# Fitting a nanobody to mouse Ttpal

An arginine on a loop of mouse alpha-tocopherol transfer protein-like (Ttpal) lay against tyrosines from two different loops of the starting binder, a 121-residue nanobody. The surrounding site offered basic side chains, a pair of helical glutamates and some nonpolar surface. All structures and binding effects described here were inferred by computation, not observed in experiments.

Target sequence: MSEESDSLRTSPSVASLSENELPLPPPDPPGYVCSLTEDLVTKAREELQEKPEWRLRDVQALRDMVRKEYPYLSTSLDDAFLLRFLRARKFDYDRALQLLVNYHGCRRSWPEVFSNLRPSALKDVLNSGFLTVLPHTDPRGCHVLCIRPDRWIPSNYPITENIRAVYLTLEKLIQSEETQVNGIVILADYKGVSLSKASHFGPFIAKKVIGILQDGFPIRIKAVHIVNEPRIFKGIFAIIKPFLKEKIANRFFLHGSDLNSLHTNLPRNILPKEYGGTAGELDTASWNAVLLASEEDFVKEFCQPMPACDNLLGQPLLPEGLISDAQCDDSMRAMKSQLYSCY

Starting nanobody: QVQLQESGGGLVQPGGSLRLSCAASGFTFSSYAMSWVRQAPGEGREWVSAISWSGGSTYYADSVKGRFTIARDNVKNTLYLLMDSLKSDDTAVYYCAKGYDEEVYYGFDYWGQGTQVTVSS

Predicted starting complex, target first:
Amino acid sequence: MSEESDSLRTSPSVASLSENELPLPPPDPPGYVCSLTEDLVTKAREELQEKPEWRLRDVQALRDMVRKEYPYLSTSLDDAFLLRFLRARKFDYDRALQLLVNYHGCRRSWPEVFSNLRPSALKDVLNSGFLTVLPHTDPRGCHVLCIRPDRWIPSNYPITENIRAVYLTLEKLIQSEETQVNGIVILADYKGVSLSKASHFGPFIAKKVIGILQDGFPIRIKAVHIVNEPRIFKGIFAIIKPFLKEKIANRFFLHGSDLNSLHTNLPRNILPKEYGGTAGELDTASWNAVLLASEEDFVKEFCQPMPACDNLLGQPLLPEGLISDAQCDDSMRAMKSQLYSCY
Amino acid sequence: QVQLQESGGGLVQPGGSLRLSCAASGFTFSSYAMSWVRQAPGEGREWVSAISWSGGSTYYADSVKGRFTIARDNVKNTLYLLMDSLKSDDTAVYYCAKGYDEEVYYGFDYWGQGTQVTVSS
Repeated sequence: MSEESDSLRTSPSVASLSENELPLPPPDPPGYVCSLTEDLVTKAREELQEKPEWRLRDVQALRDMVRKEYPYLSTSLDDAFLLRFLRARKFDYDRALQLLVNYHGCRRSWPEVFSNLRPSALKDVLNSGFLTVLPHTDPRGCHVLCIRPDRWIPSNYPITENIRAVYLTLEKLIQSEETQVNGIVILADYKGVSLSKASHFGPFIAKKVIGILQDGFPIRIKAVHIVNEPRIFKGIFAIIKPFLKEKIANRFFLHGSDLNSLHTNLPRNILPKEYGGTAGELDTASWNAVLLASEEDFVKEFCQPMPACDNLLGQPLLPEGLISDAQCDDSMRAMKSQLYSCY
Repeated sequence: QVQLQESGGGLVQPGGSLRLSCAASGFTFSSYAMSWVRQAPGEGREWVSAISWSGGSTYYADSVKGRFTIARDNVKNTLYLLMDSLKSDDTAVYYCAKGYDEEVYYGFDYWGQGTQVTVSS
């Protein structure tokens, strides 16, 4: 294991040798209460470089960097919120800061997806059964996000509604500290997907969606399992593959119609009957109910005018380099318009 | 070349115990998560247990939890499965499987040839 000092600017690199009677790590600050079990604390230490004894200093270091380098960025500075970005980037401060800045930039640059993002605005997608979260986690504690493109009828609603439902679900999932540590698994069922339907997810949209998931959203995707893919799937995958980082591309597992291959990766006892499991029939209503019960929280967080107008006055929020070369000038212009809308 | 060689299988009576070993070579063993997977006659492969790169986190399928213990020795580059309270349902070929990285426990890129475990009176 590499030395601890390579990722931390303000945290001590060496534990005290004199622990007889004096120094203990400081407790977590008031206002943040860690909900991780002992097993999850161990996992976070091993996989994410999260040290409970220094968590406060790491969060404070990120907060100070935001205040210094992006003083006009409208963002929460709460411990729990910042911690998501540290966990998603294995407590690398520079990468966590870039992720935080990109998170806000991406959301402001794509209003077709992120404007009015609440469950009640997405009832057509939710009722179609296009996506759900399975009721059981896998043995690693990962939620399984199940996506079924065959349930989408393009004449009923545009592809952006599917994308909105995905990000709505991800926002709900990352509120859980368990999910922040464990990550998620995606199960995508491509049964019945034609080239015509797939063409709606072209290179422009693929670049945006993949870019946000990899560089603008604080979630860890542990695996993507593809089942029932048609013979033309290699062509579909070729459209998205250039936008995938190598590590994430290596986490795509193509099972075809071979459910035994799937079951080696996702146990039958957490899968519905539709995928050869023993957890009953696929249930989309339960997840829809979870989302709808959160309606007020989503309205408060994502459906309000720019509530931090006093943080925006006098300077642009997006200095050069905030939006990567993967985002266009139109995204920058849309973002500035949204930022000034509080007037 | 990645090589995984399982050993320690055999015939045992119900309620008995076995210790499986998997000798690993051709890669930096201590950098990867490892798993045990089994295949009963006429059935698909079933994930049994996984262990993190350091051995600090262990995971078990519900069917073996409390009876099986996974362990690793990163000095000897060896993965272990201690199986207690064996049942006839545990009869299978047991495979050692290498993960893709330190975090991915279910995506396996290399498998051993397996070792037979038979639980029969």

Numbering is sequential along each chain and follows no antibody scheme. Ttpal residues are marked "target", and all others belong to the binder.

That arginine was target R140, contacted by Y59 of the binding loop CDR2 and Y106 of CDR3. Also in CDR3, the acidic run D101, E102 and E103 formed salt bridges with the basic group of target K90, R220 and R251. In CDR2, S52 and S54 hydrogen-bonded to target E46. Each step began from the best design so far and was compared with it.

## Step 1. V104E/Y106N

The predicted result of V104E/Y106N was a probable setback. In CDR3, V104 had only grazed target R140 and K222, whereas glutamate formed salt bridges with both. Y106 had rested against target D138, R140 and N265, while the smaller asparagine met target H225 and N265. E102 also lost its salt bridge to target K90. Losing the aromatic ring may have outweighed the new charge pairs, but neither mutation was tested alone. Both were dropped.

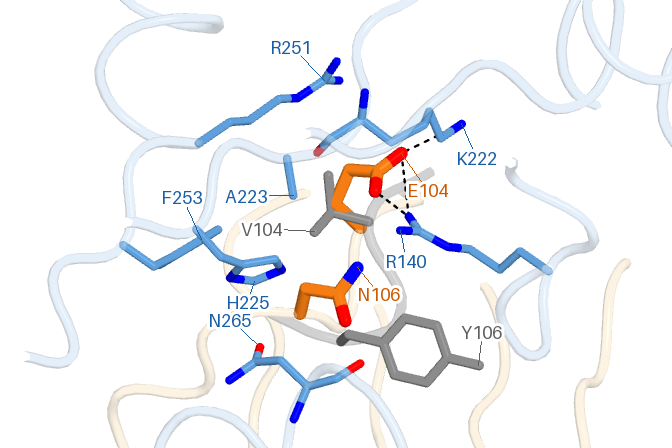
V104E/Y106N near target R140, K222, H225 and N265, with old side chains gray, new ones orange and target residues blue. Only one of the repeated predictions is pictured each time, with dashes for its possible hydrogen bonds; the text counts only contacts that most of the models share.

## Step 2. S57H

With S57H, the modelled complex was likely about as tight as before. The CDR2 serine had made only glancing contact. Histidine reached further, hydrogen-bonding to target D39, E46 and the K43 backbone and leaning on target T42 and K43. The added contacts brought no evident benefit, and serine stayed.

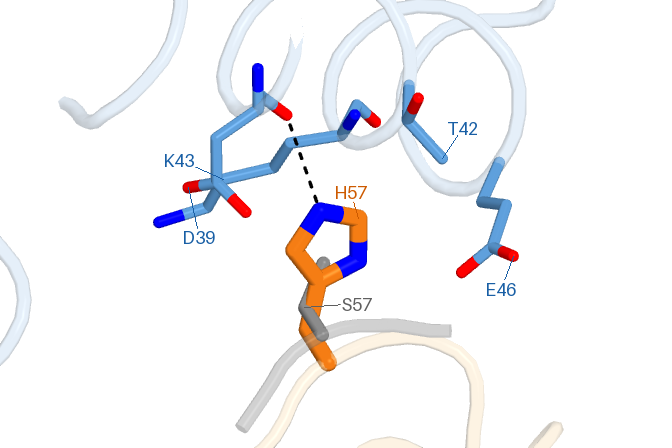
S57H beside target D39, T42, K43 and E46.

## Step 3. A50I/V104T

Carrying A50I/V104T, the binder improved in predicted binding. In CDR2, A50 had no lasting contact, and isoleucine just reached target R140. In CDR3, threonine kept valine's branched shape but added a hydroxyl, and it hydrogen-bonded to the backbone of target K222.

Neighbouring E103 gained a backbone hydrogen bond to target K222 and a salt bridge to target K247, and no longer sat near the like-charged target E47. E102 lost its bridge to target K90. A better-seated CDR3 is a plausible explanation, although the credit belongs to the pair. Both mutations were carried forward.

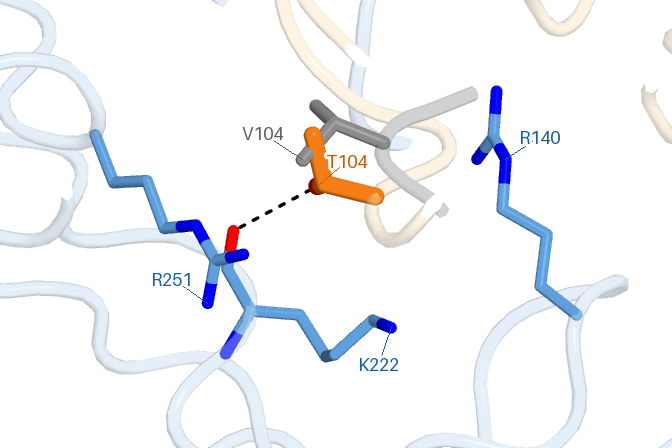
V104T among target R140, K222 and R251.

## Step 4. I50V/S52T

For I50V/S52T, the prediction was a setback. Valine, like isoleucine, only brushed target R140, while T52 turned a marginal CDR2 contact with target E46 into a hydrogen bond and closer packing. However, framework W47 came away from target P267, and Y59 lost its hydrogen bond to target K43. Those losses may have outweighed the gains, and the pair was discarded.

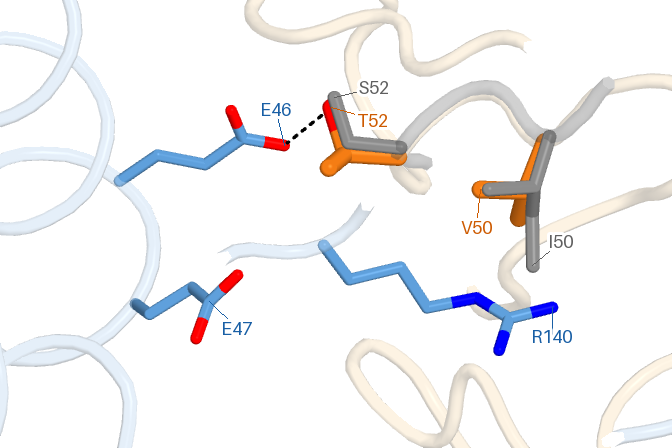
I50V/S52T with target E46, E47 and R140.

## Step 5. T58I

The complex bearing T58I was predicted to be about as tight as with the best design so far. Neither side chain at this CDR2 position engaged the target steadily, which fits that result. Elsewhere, Y100 gained contact with target N250 and E102 paired with target K247, without apparent advantage. Threonine was retained.

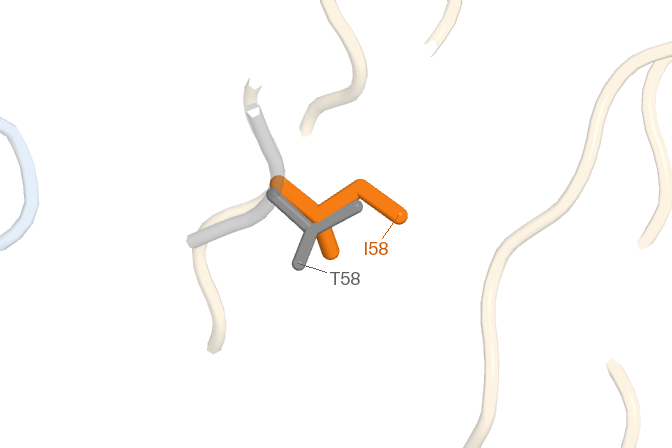
T58I, with no target residue close enough to be drawn.

## Step 6. G107S

With G107S, the binder was severely impaired in predicted binding. This CDR3 glycine had hydrogen-bonded through its backbone to target N265. The serine variant could not be placed reliably on the target, so it offered no new contacts to interpret. Glycine fits tight spaces and adopts backbone angles that other residues resist, and either property may have mattered here. Glycine stayed.

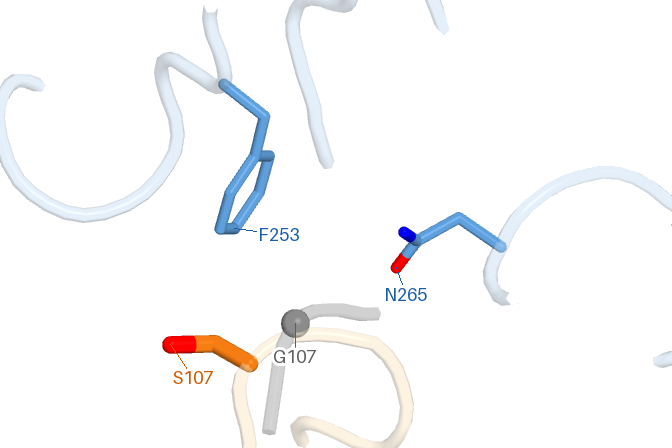
G107S near target F253 and N265.

## Step 7. G56S/S57T

The computed verdict on G56S/S57T was an improvement. In CDR2, G56 had skimmed target T42 and E46, and serine now hydrogen-bonded to that glutamate. Position 57 remained in faint contact with target K43. A hydroxyl suits a carboxylate, so the new bond may have helped in this setting, though its effect was not isolated. Both mutations joined A50I/V104T in the best design so far.

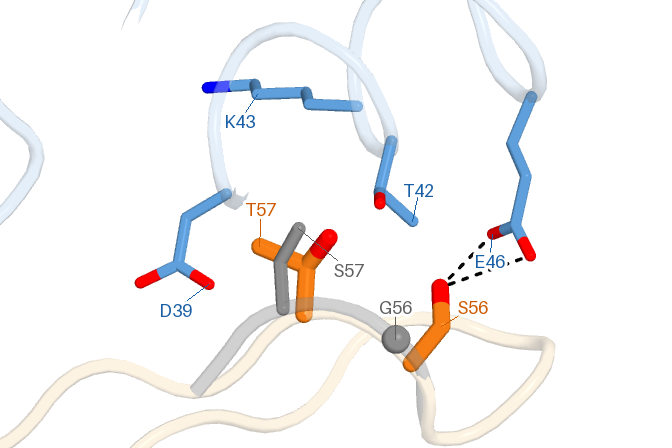
G56S/S57T facing target D39, T42, K43 and E46.

## Step 8. Y59E/Y100V/Y105Q/G107N

With Y59E/Y100V/Y105Q/G107N, the modelled complex was likely looser. E59 gained a salt bridge to target R140 but lacked the tyrosine's hydrogen bond to target K43. In CDR3, V100 touched target N250 in place of target F253. Y105 had spanned target K43, E47 and R140, whereas glutamine met only target K222. N107 kept the backbone bond to target N265 and added one to the backbone of target R251.

The binder shifted, and framework R45, W47 and D62 lost contacts. Removing broad aromatic surfaces plausibly contributed, but no single mutation can be blamed. None was kept.

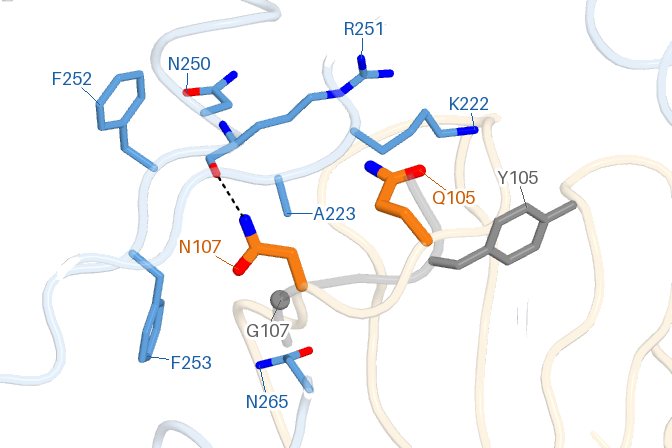
Y105Q/G107N near target K222, R251, F253 and N265.

## Step 9. Y100W/Y105R/Y106I

Carrying Y100W/Y105R/Y106I, the binder was predicted to bind far more weakly. Y100 had lain against target F253, and Y105 had hydrogen-bonded to target E47. Y106 had bonded to target D138 while nestling among target R140, C142, V185, K222 and A223.

No dependable arrangement emerged for the variant, so explanations are tentative. Tryptophan needs more room, arginine would bring positive charge near target R140, and isoleucine lacks both ring and hydroxyl. The tyrosines stayed.

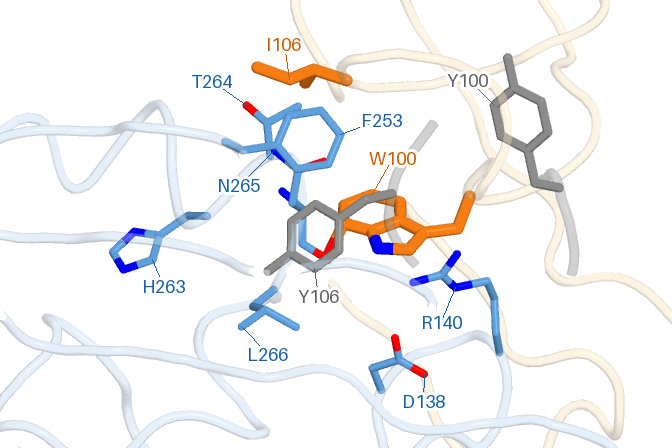
Y100W/Y106I near target D138, R140, F253 and N265, with the old binder overlaid on the new pose.

## Step 10. A33V/I50V/S56G/T57S

A33V/I50V/S56G/T57S came out as a predicted improvement. Position 33 in CDR1 had no stable contact before or after. V50 settled against target R140, which isoleucine had only grazed. Positions 56 and 57 returned to their starting residues, giving up the S56 bond to target E46. Meanwhile, the R45 backbone bonded to target T264, and Y106 reached target L266.

Closer overall seating may explain the gain. I50V had also been part of the setback in step 4, so it was no guarantee of improvement. This became the best design so far.

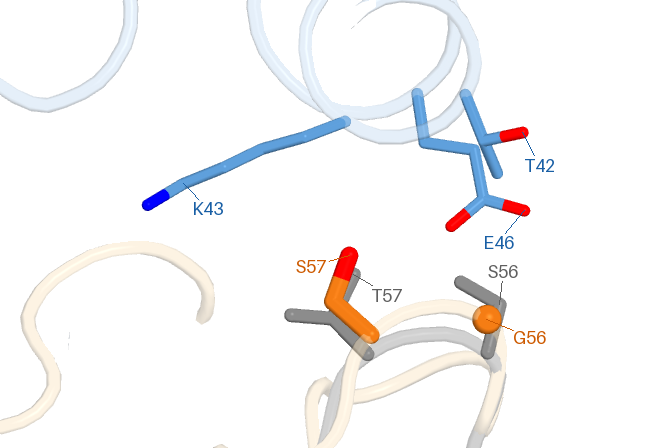
S56G/T57S alongside target T42, K43 and E46.

## Step 11. S57N

The complex bearing S57N was predicted to be looser. Serine had hardly met target K43, while asparagine pressed against it and hydrogen-bonded to target E46. Over in CDR3, however, T104 traded its bond to the target K222 backbone for one to target R251, and E103 approached the like-charged target E47. The local gain may have come at CDR3's expense, and the mutation was dropped.

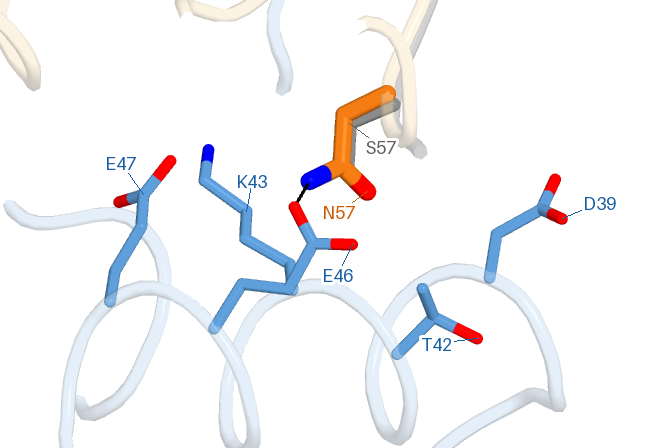
S57N near target K43, E46 and E47.

## Step 12. G56S/S57T/T104S

With G56S/S57T/T104S, the binder was essentially unchanged in predicted binding. S56 lay more closely against target E46 than glycine had, and position 57 still only brushed target K43. S104 lost threonine's bond to the target K222 backbone and found no steady partner. Framework contacts were both gained and lost. These effects may have cancelled or may each have been small. The set was not adopted.

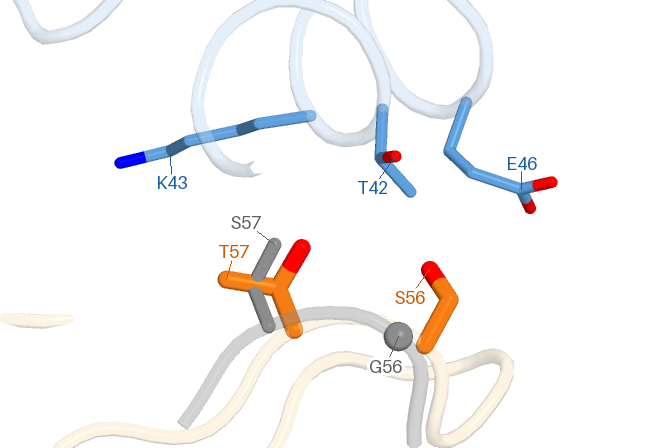
G56S/S57T beside target T42, K43 and E46.

## Step 13. V33T/G56S

In the prediction, V33T/G56S was a neutral change. Position 33 still had no steady partner. S56 regained its hydrogen bond to target E46, but E103 again lay near target E47. The bond seen in step 7 was thus not enough to ensure a gain, and neither mutation was kept.

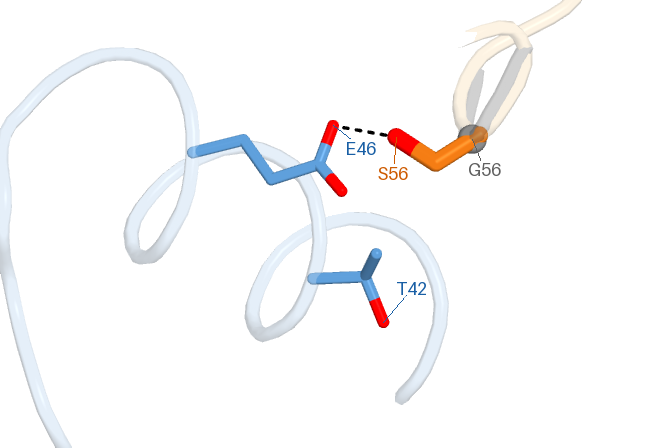
G56S with target T42 and E46.

## Step 14. G56S/A61V/F108Y

With G56S/A61V/F108Y, the computed complex was likely looser. S56 rested on target E46, and framework V61 reached target P267, where alanine had made no lasting contact. In CDR3, Y108 kept phenylalanine's contact with target T264 and added a hydrogen bond to its backbone. R45, however, lost its hold on that threonine, and T104 again exchanged the target K222 backbone for target R251. New contacts may have displaced more useful ones, and the set was rejected.

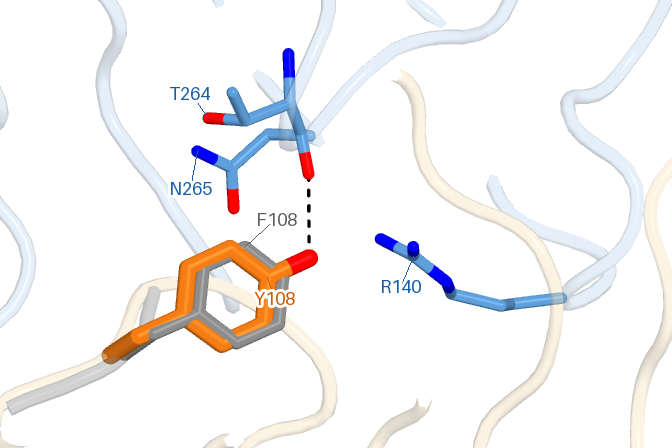
F108Y near target R140, T264 and N265.

## The resulting design

The best design overall came from step 10 and differed from the start by A33V/A50V/V104T. Its predicted binding was far better than the starting nanobody's, and its interface was modelled with confidence.

Final sequence: QVQLQESGGGLVQPGGSLRLSCAASGFTFSSYVMSWVRQAPGEGREWVSVISWSGGSTYYADSVKGRFTIARDNVKNTLYLLMDSLKSDDTAVYYCAKGYDEETYYGFDYWGQGTQVTVSS

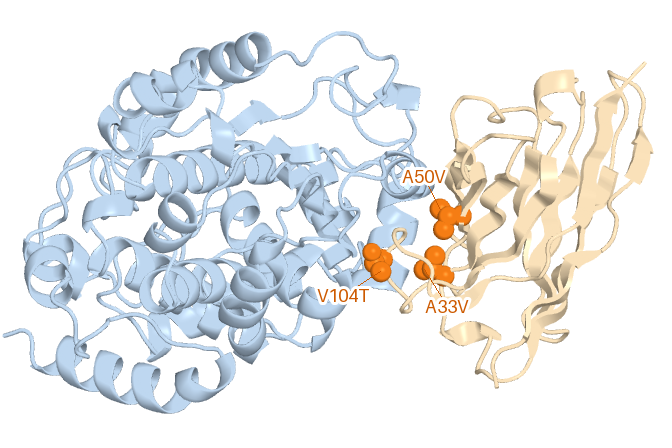
The whole final complex, with the target pale blue, the binder pale orange and side chains that differ from the start as orange spheres.

## What this target wants from a binder

The predictions favored an acidic, aromatic CDR3. D101, E102 and E103 together complemented target K90, R220, K247 and R251. Y100 covered target F253, while Y105 and Y106 lay against target R140 and hydrogen-bonded to target E47 and D138, respectively. The preferred loop had threonine at 104, bonded to the target K222 backbone, and glycine at 107, bonded to target N265.

Around this core, the favored design placed nonpolar V50 and aromatic W47 and Y59 against target R140, with the small polar S54 at target E46. R45, F108 and W111 gathered around target T264, and D62 bonded to target N269.

The predictions argued against serine at 107, asparagine at 57 and combinations that removed CDR3 tyrosines. Extra hydrogen bonds to target E46 accompanied better, unchanged and worse outcomes alike, so the models favored preserving the core over simply adding contacts at its edge.